A phenylalanine on a strand of our target, a bacterial HU family DNA-binding protein, sits ringed by side chains from the binder's helices. It belongs to a broad, aromatic surface with charged residues along its rim.

Here is the target: MTKQEFVDKVASRANLSRRDAAAAVDAFLDSITDALKNRDDVAFTGFGKFTTQDRKARQGVNPRNPSQKVQIPASTVPKFSAGSQLKQAVKSGGGGGNMMGGSGGDEGGRGF

And here is our starting minibinder, 83 residues long: MDIDNITQEEIMQAMAGARDPFAAALSLYLRVKKNGEEPNEATARKAARENPDLIKEAGLSEKSFLSMFDFFRKMDEKRKKKS

In silico complex, binder last:
């Protein structure tokens, strides 16, 4: 689903013009972006959270010339982690990481 | 190290399979405002009660919807403060 499709769904479901829906979607995305730029996670109880993920710098190879190394710089990307509801629904031996991550500090009183 | 390169498109990509729940919750929030109602917990619960098919279709629980609704309300309050 693209941003435009997201806007169209909001417009249709809210019975708004596409222009008004687009403005609301922009406000939503900007609010998430601003929080993550400050390294503030955005949590939605029982659903999931937006966090940042740091990627280390590393070397790759030029696929046209494998003896030539190229640098892949360090970066920071947004990540959305599904809450325990979704991970528990598909639970296997690997699902425990989300439960630990969900309480990595003092969370606003949710002790999941 | 410059971490300020996060874009709206990257947020959209990070949402992936969660986009429809957010679209549904935002839509109901916008209906509350369009109706001239003050966004709060009572109007959020009313909106969910009046639109059970949308809530179920989007896979929202009451807790997740209220959390999203509250985020949208705070988002608008912050934007008013800056004016």
């Amino acid at each position: 689903m693209t941003k435009q499709e997201f806007v169209d769904k909001v417009a249709s479901r809210a019975n708004l013009s596409r222009r008004d829906a687009a403005a609301a979607v922009d406000a939503f995305l900007d609010s998430i972006t601003d929080a993550l730029k400050n390294r503030d996670d955005v949590a939605f109880t029982g659903f999931g959270k937006f966090t940042t993920q740091d990627r280390k710098a590393r070397q790759g190879v030029n696929p046209r010339n494998p003896s030539q190394k190229v640098q892949i710089p360090a970066s920071t990307v947004p990540k959305f982690s599904a809450g325990s509801q979704l991970k528990q629904a598909v639970k296997s031996g690997g699902g425990g990481g989300n439960m630990m991550g969900g309480s990595g500090g003092d969370e606003g009183g949710r002790g999941f | 190290m410059d971490i300020d390169n996060i874009t709206q498109e990257e947020i959209m990509q990070a949402m992936a399979g969660a986009r429809d729940p957010f679209a549904a919750a935002l839509s109901l929030y916008l209906r509350v405002k369009k109706n001239g109602e003050e966004p709060n917990e009572a109007t959020a619960r009313k909106a969910a009660r009046e639109n059970p098919d949308l809530i179920k279709e989007a896979g929202l629980s009451e807790k997740s919807f209220l959390s999203m609704f509250d985020f949208f309300r705070k988002m608008d309050e912050k934007r008013k403060k800056k004016s």

Every structure and outcome we discuss is computed, with each mutation's effect inferred from a prediction rather than measured. Mutations are always in the binder, and each variant is made from the best design so far, the parent.

## Variant 1

Carrying Gln8Pro+Pro21Gly+Ser27Thr+Lys80Arg, the binder is predicted to be far weaker than the parent. Pro8 gives up hydrogen bonds to target Lys3 and Asp30, and Gly21 only grazes that ringed phenylalanine, Phe47. Proline and glycine can both unsettle helices, which may add to the cost.

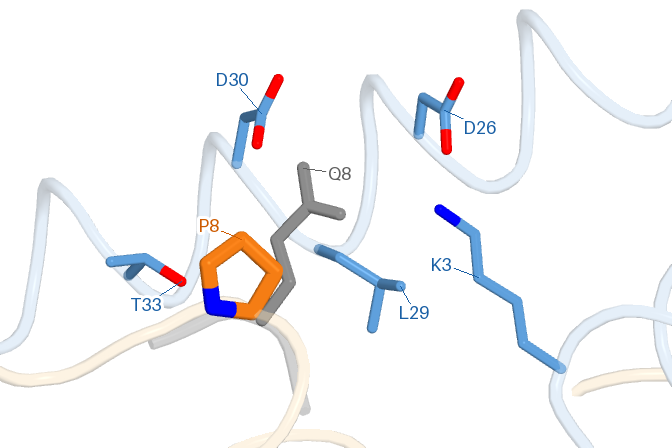
Gln8Pro near target Lys3, Leu29 and Asp30, with the old side chain gray, the new orange and target residues blue. Each close-up shows one of several predicted models, with close polar atoms joined by dashes; the text counts only contacts that most of the models share.

## Variant 2

Met1Gln+Met12Phe+Lys63Glu seems to enhance predicted affinity. In helix 1, Phe12 keeps methionine's contacts with target Lys3, Phe6 and Leu29 and also reaches Met1 and Thr2, so the ring may fill this corner better. Glu63 settles against target Thr45 and hydrogen-bonds to Gln85. We cannot divide the credit, and all three mutations go forward.

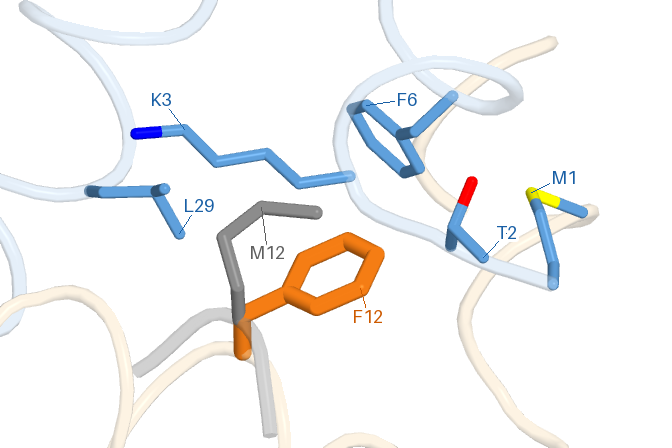
Met12Phe near target Met1, Thr2, Lys3 and Phe6.

## Variant 3

The sequence containing Gln8Lys+Ala23Phe+Leu30Gln+Leu54Phe is expected to bind far more loosely. No reliable complex emerges, so we reason from the parent. There, Leu30 covers target Leu16 and Ala24, a greasy patch that glutamine may suit poorly.

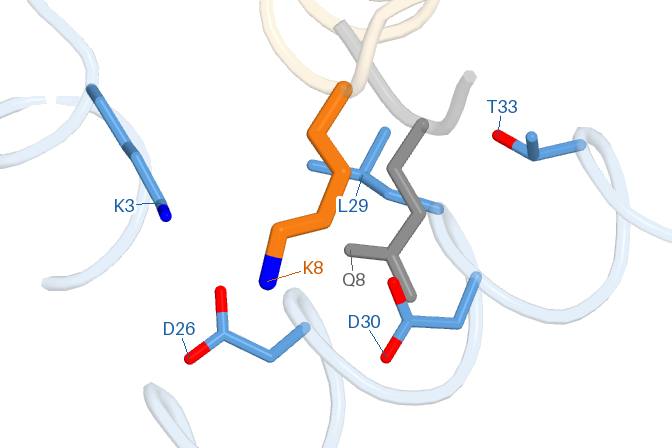
Gln8Lys with target Asp26, Leu29 and Asp30.

## Variant 4

With Glu10Ser+Ala18Val+Leu26Arg+Ser27Glu, we predict a much weaker binder, whose placement is uncertain. The parent's Leu26, in helix 2, lies against target Val10, Ala24 and Val25. Burying arginine's charge there is a plausible cause.

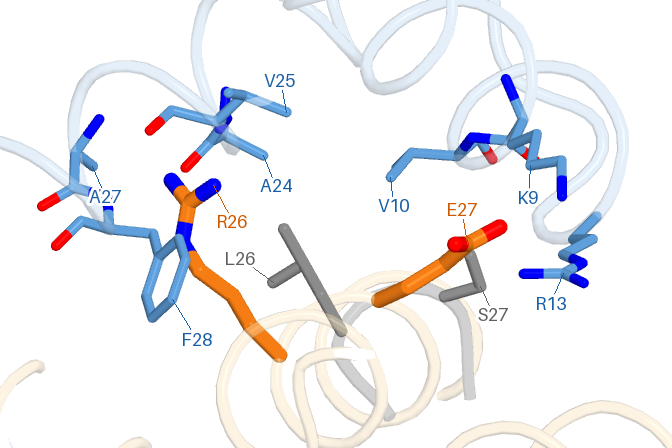
Leu26Arg+Ser27Glu laid onto the parent's pose, near target Val10, Arg13 and Val25.

## Variant 5

Phe12Met+Gly17Ala+Arg19Gln+Glu57Phe appears to diminish computed affinity. Gln19 preserves arginine's hydrogen bond to the backbone of target Met1. But Met12 withdraws from target Met1 and Thr2, and Phe57 forfeits a salt bridge to target Arg13. Either loss could matter.

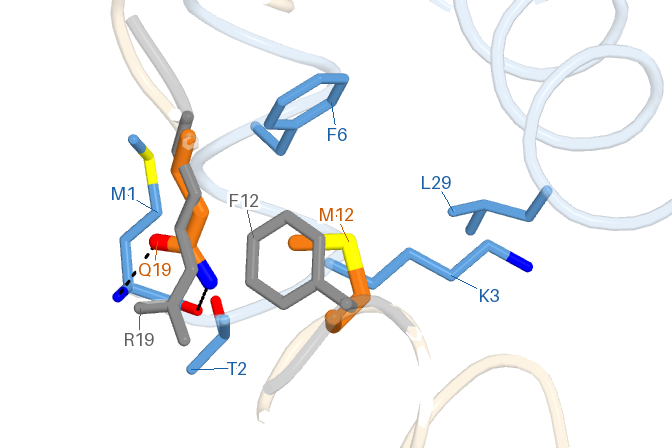
Phe12Met+Arg19Gln near target Met1, Thr2 and Phe6.

## Variant 6

The sequence containing Asp4Ser+Asn5Glu+Asp20Glu+Lys56Arg is predicted to bind more tightly, and becomes the parent. Glu20 makes the same salt bridges to target Lys9 and Arg13 as aspartate did. Ser4 keeps a backbone hydrogen bond to target Lys37, and the other two make no lasting contact. Glutamate's longer reach might help, but the contacts don't explain the gain.

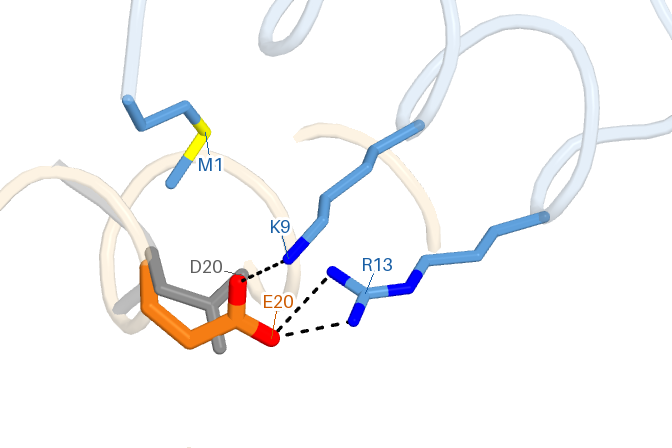
Asp20Glu near target Met1, Lys9 and Arg13.

## Variant 7

Carrying Ile11Ala+Glu20Val+Glu63Leu, the binder is modelled as far weaker. Ile11 nestles among target Leu29, Ile32, Thr33, Phe50 and Pro78, which alanine scarcely reaches. Val20 also abandons the salt bridges, so both packing and charge pairing probably suffer.

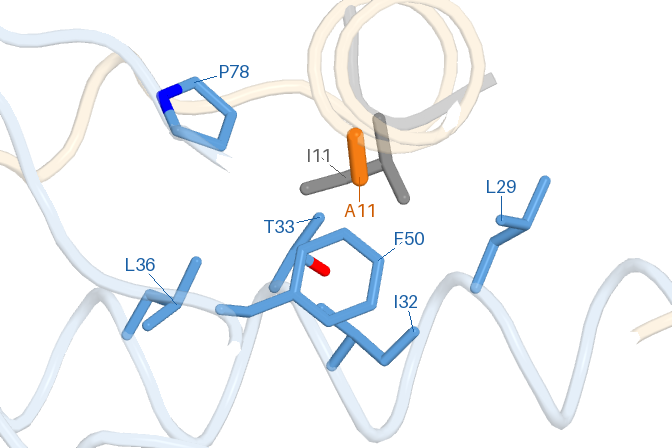
Ile11Ala near target Leu29, Ile32, Phe50 and Pro78.

## Variant 8

Met15Ser+Glu20Asp+Leu54Arg seems to lower predicted affinity. Small, polar Ser15 keeps target Phe50 but loses Phe6 and Phe28. Meanwhile, target Arg13 loses its salt bridge to binder position 20 and finds Arg54 close by, a like charge that may repel it.

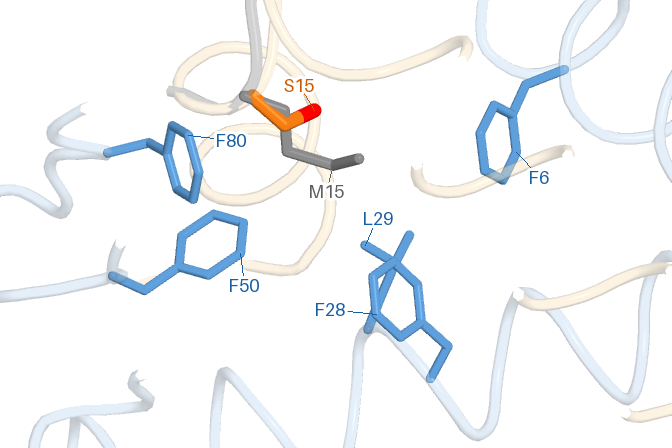
Met15Ser near target Phe6, Phe28 and Phe50.

## Variant 9

The sequence with Glu10Asp+Arg19Ser+Glu20Gln+Ser27Gln is computed to bind much more loosely. Ser19 drops the hydrogen bond to target Met1, and neutral Gln20 cannot form salt bridges. Gln27 gains a hydrogen bond to the backbone of target Arg13, apparently too little compensation.

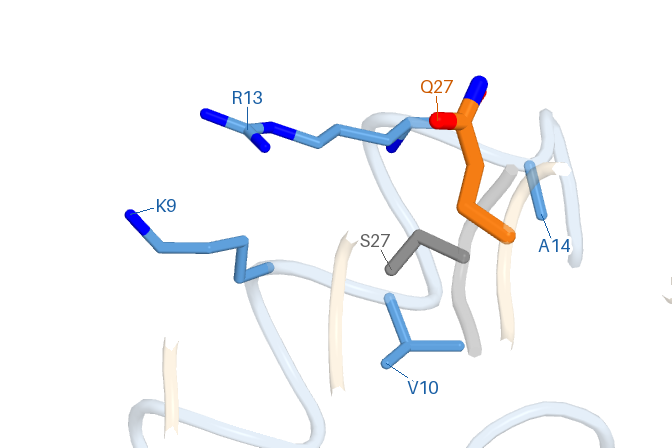
Ser27Gln near target Arg13 and Ala14.

## Variant 10

With Ile3Leu+Leu26Val+Leu54Phe+Met75Leu, we expect a far weaker binder. Leu3 and Phe54 keep their predecessors' partners, but Val26 loses target Val25, and Leu75 loses target Phe28. Backbone hydrogen bonds from the binder's opening loop also disappear. Every replacement is still hydrophobic, which suggests that shape matters too.

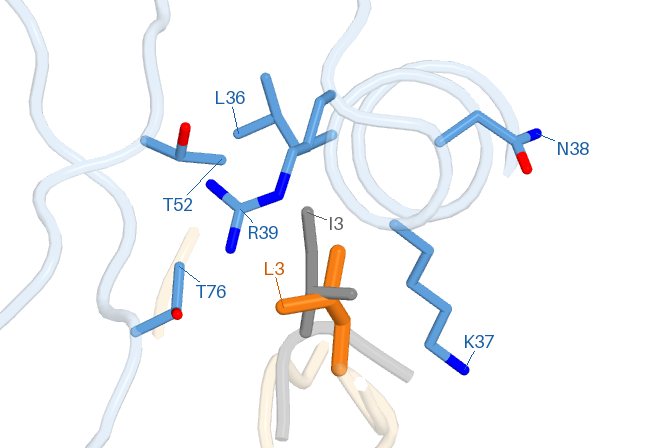
Ile3Leu near target Lys37, Arg39 and Thr76.

## Variant 11

Gln13Glu+Ala18Ser+Glu20Trp+Met75His appears to reduce modelled affinity. Trp20 rests against target Lys9 and Arg13 without answering their charge, and His75 loses target Ala27 and Phe28. Ser18 brings a hydroxyl up to target Phe47 and Phe80, probably a poor match for those rings.

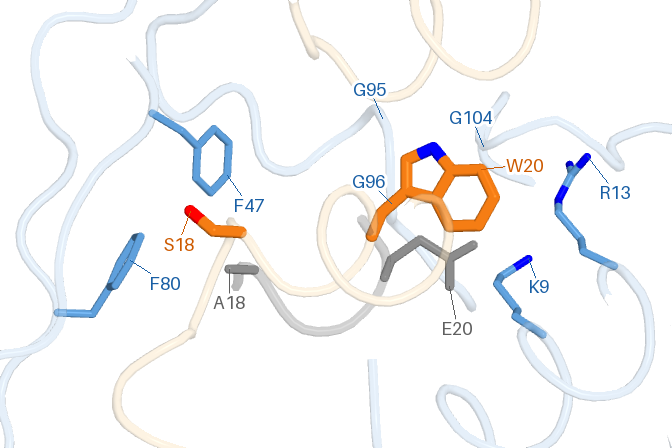
Glu20Trp+Ala18Ser near target Lys9, Arg13, Phe47 and Phe80.

## Variant 12

The sequence containing Phe22Ile+Ala23Phe+Ser67Leu is predicted to bind about as tightly as the parent, which we keep. Ile22 lets go of target Phe6, Phe44 and Phe80, and Leu67 loses a hydrogen bond to target Thr45. However, Phe23 holds target Phe6 and adds Val25, so a ring gained next door may offset the ring removed.

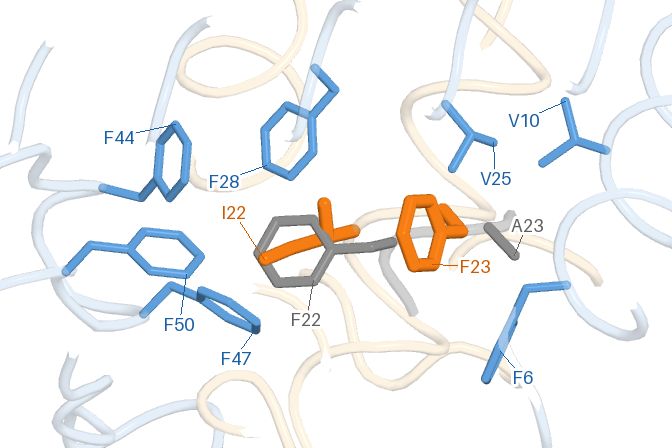
Phe22Ile+Ala23Phe near target Phe6, Val25, Phe28 and Phe47.

## Variant 13

Carrying Gln1Met+Glu10Ser+Phe12Met, the binder is expected to be weaker. Ser10 still meets target Pro78, while Met12 trades target Thr2 for Leu29. The opening loop rearranges, losing backbone hydrogen bonds to target Ala74 and Lys37. Methionine at position 12 again accompanies a decline, though never alone.

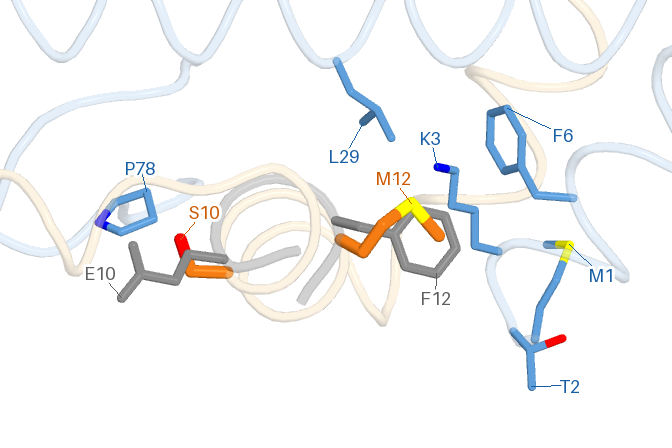
Phe12Met+Glu10Ser near target Thr2, Phe6, Leu29 and Pro78.

## Variant 14

Ser27Glu+Ser67Asn+Met68Lys+Phe71Leu seems to cut predicted affinity sharply, leaving no trustworthy structure. In the parent's helix 5, Met68 lies on target Phe44 and Phe47, while Phe71 fits among target Phe28, Ile32, Val42 and Phe44. An added charge and a smaller side chain plausibly spoil that fit.

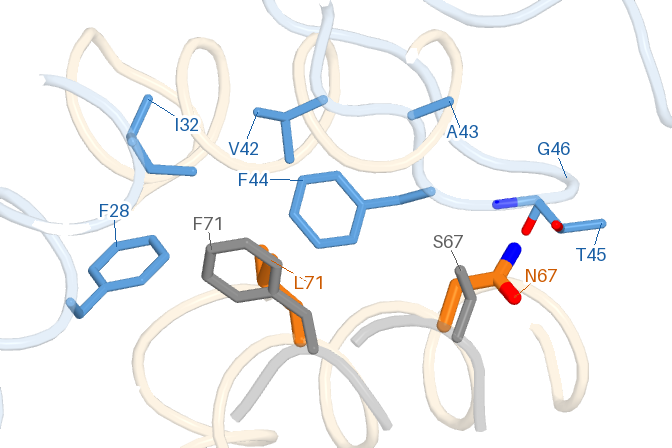
Phe71Leu+Ser67Asn laid onto the parent's pose, near target Phe28, Phe44 and Thr45.

## Variant 15

The sequence with Gln8Lys+Lys34Tyr+Glu63Asn+Met68Val is modelled as binding more loosely. Lys8 does form salt bridges with target Asp26 and Asp30, and Val68 keeps methionine's partners. But Tyr34 loses a hydrogen bond to the backbone of target Asn15, and Asn63 only brushes target Thr45. Such losses may outweigh the new charge pairs.

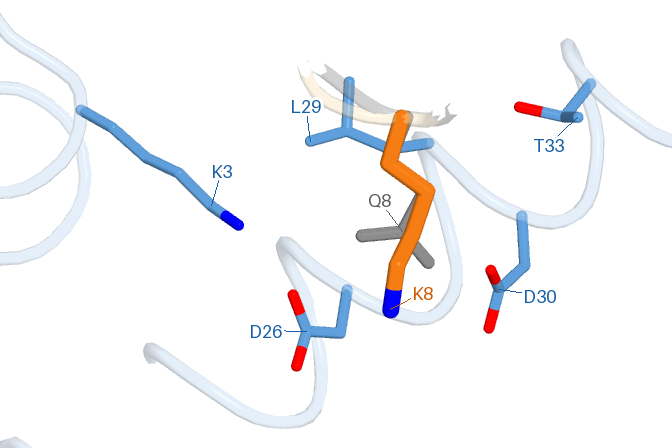
Gln8Lys near target Asp26, Leu29 and Asp30.

## Variant 16

Carrying Phe22Asp+Phe71Gln+Phe72Glu+Lys82Arg, the binder is predicted to be far weaker, and cannot be placed with confidence. In the parent, each of these phenylalanines touches target Phe28. Acidic or polar replacements would presumably shed water against that aromatic surface and get little in return.

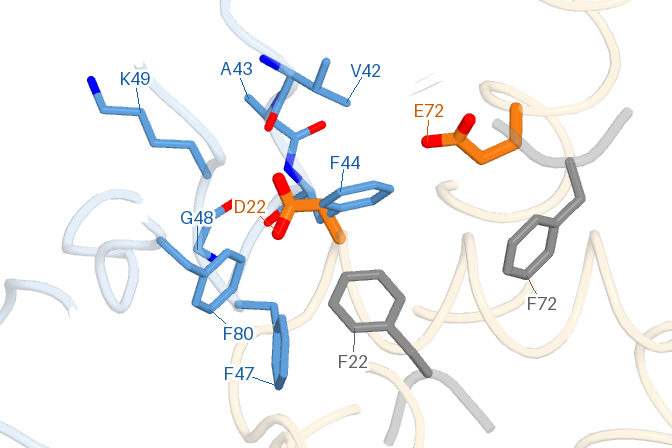
Phe22Asp+Phe72Glu laid onto the parent's pose, near target Phe44, Phe47 and Phe80.

## What the target wants

Our best design is variant 6, predicted to bind more tightly than the start through a confidently modelled interface. It carries Met1Gln+Met12Phe+Lys63Glu together with Asp4Ser+Asn5Glu+Asp20Glu+Lys56Arg.

Here is its sequence: QDISEITQEEIFQAMAGAREPFAAALSLYLRVKKNGEEPNEATARKAARENPDLIREAGLSEESFLSMFDFFRKMDEKRKKKS

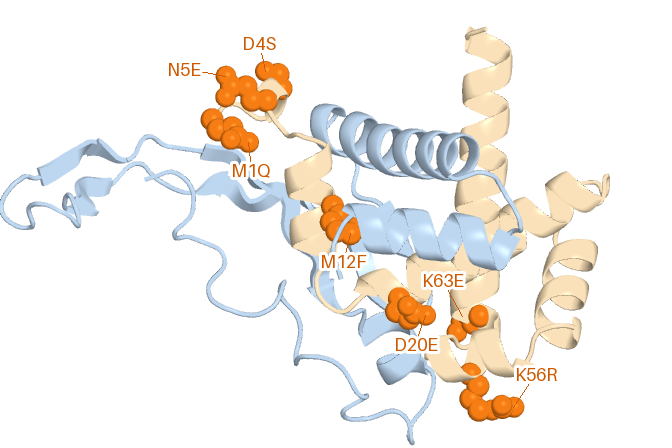
The final complex, with the target pale blue, the binder pale orange and side chains that differ from the start as orange spheres.

Because mutations always came in groups, our lessons about single positions are inferences. The predictions favor a well-fitted hydrophobic face over the target's phenylalanines and their neighbors. The binder supplies Ile11, Phe12 and Met15 from helix 1, Leu26, Leu30 and a ring at position 22 or perhaps 23 from helix 2, and Met68, Phe71, Phe72 and Met75 from helix 5.

At the rim, they favor an acid at binder position 20, preferably glutamate, facing target Lys9 and Arg13. They also favor keeping the hydrogen bonds of binder Gln8 and the opening loop. What they discourage is shrinking the buried side chains without compensation, crowding target Arg13 with positive charge and, above all, putting charged or polar groups into the hydrophobic face.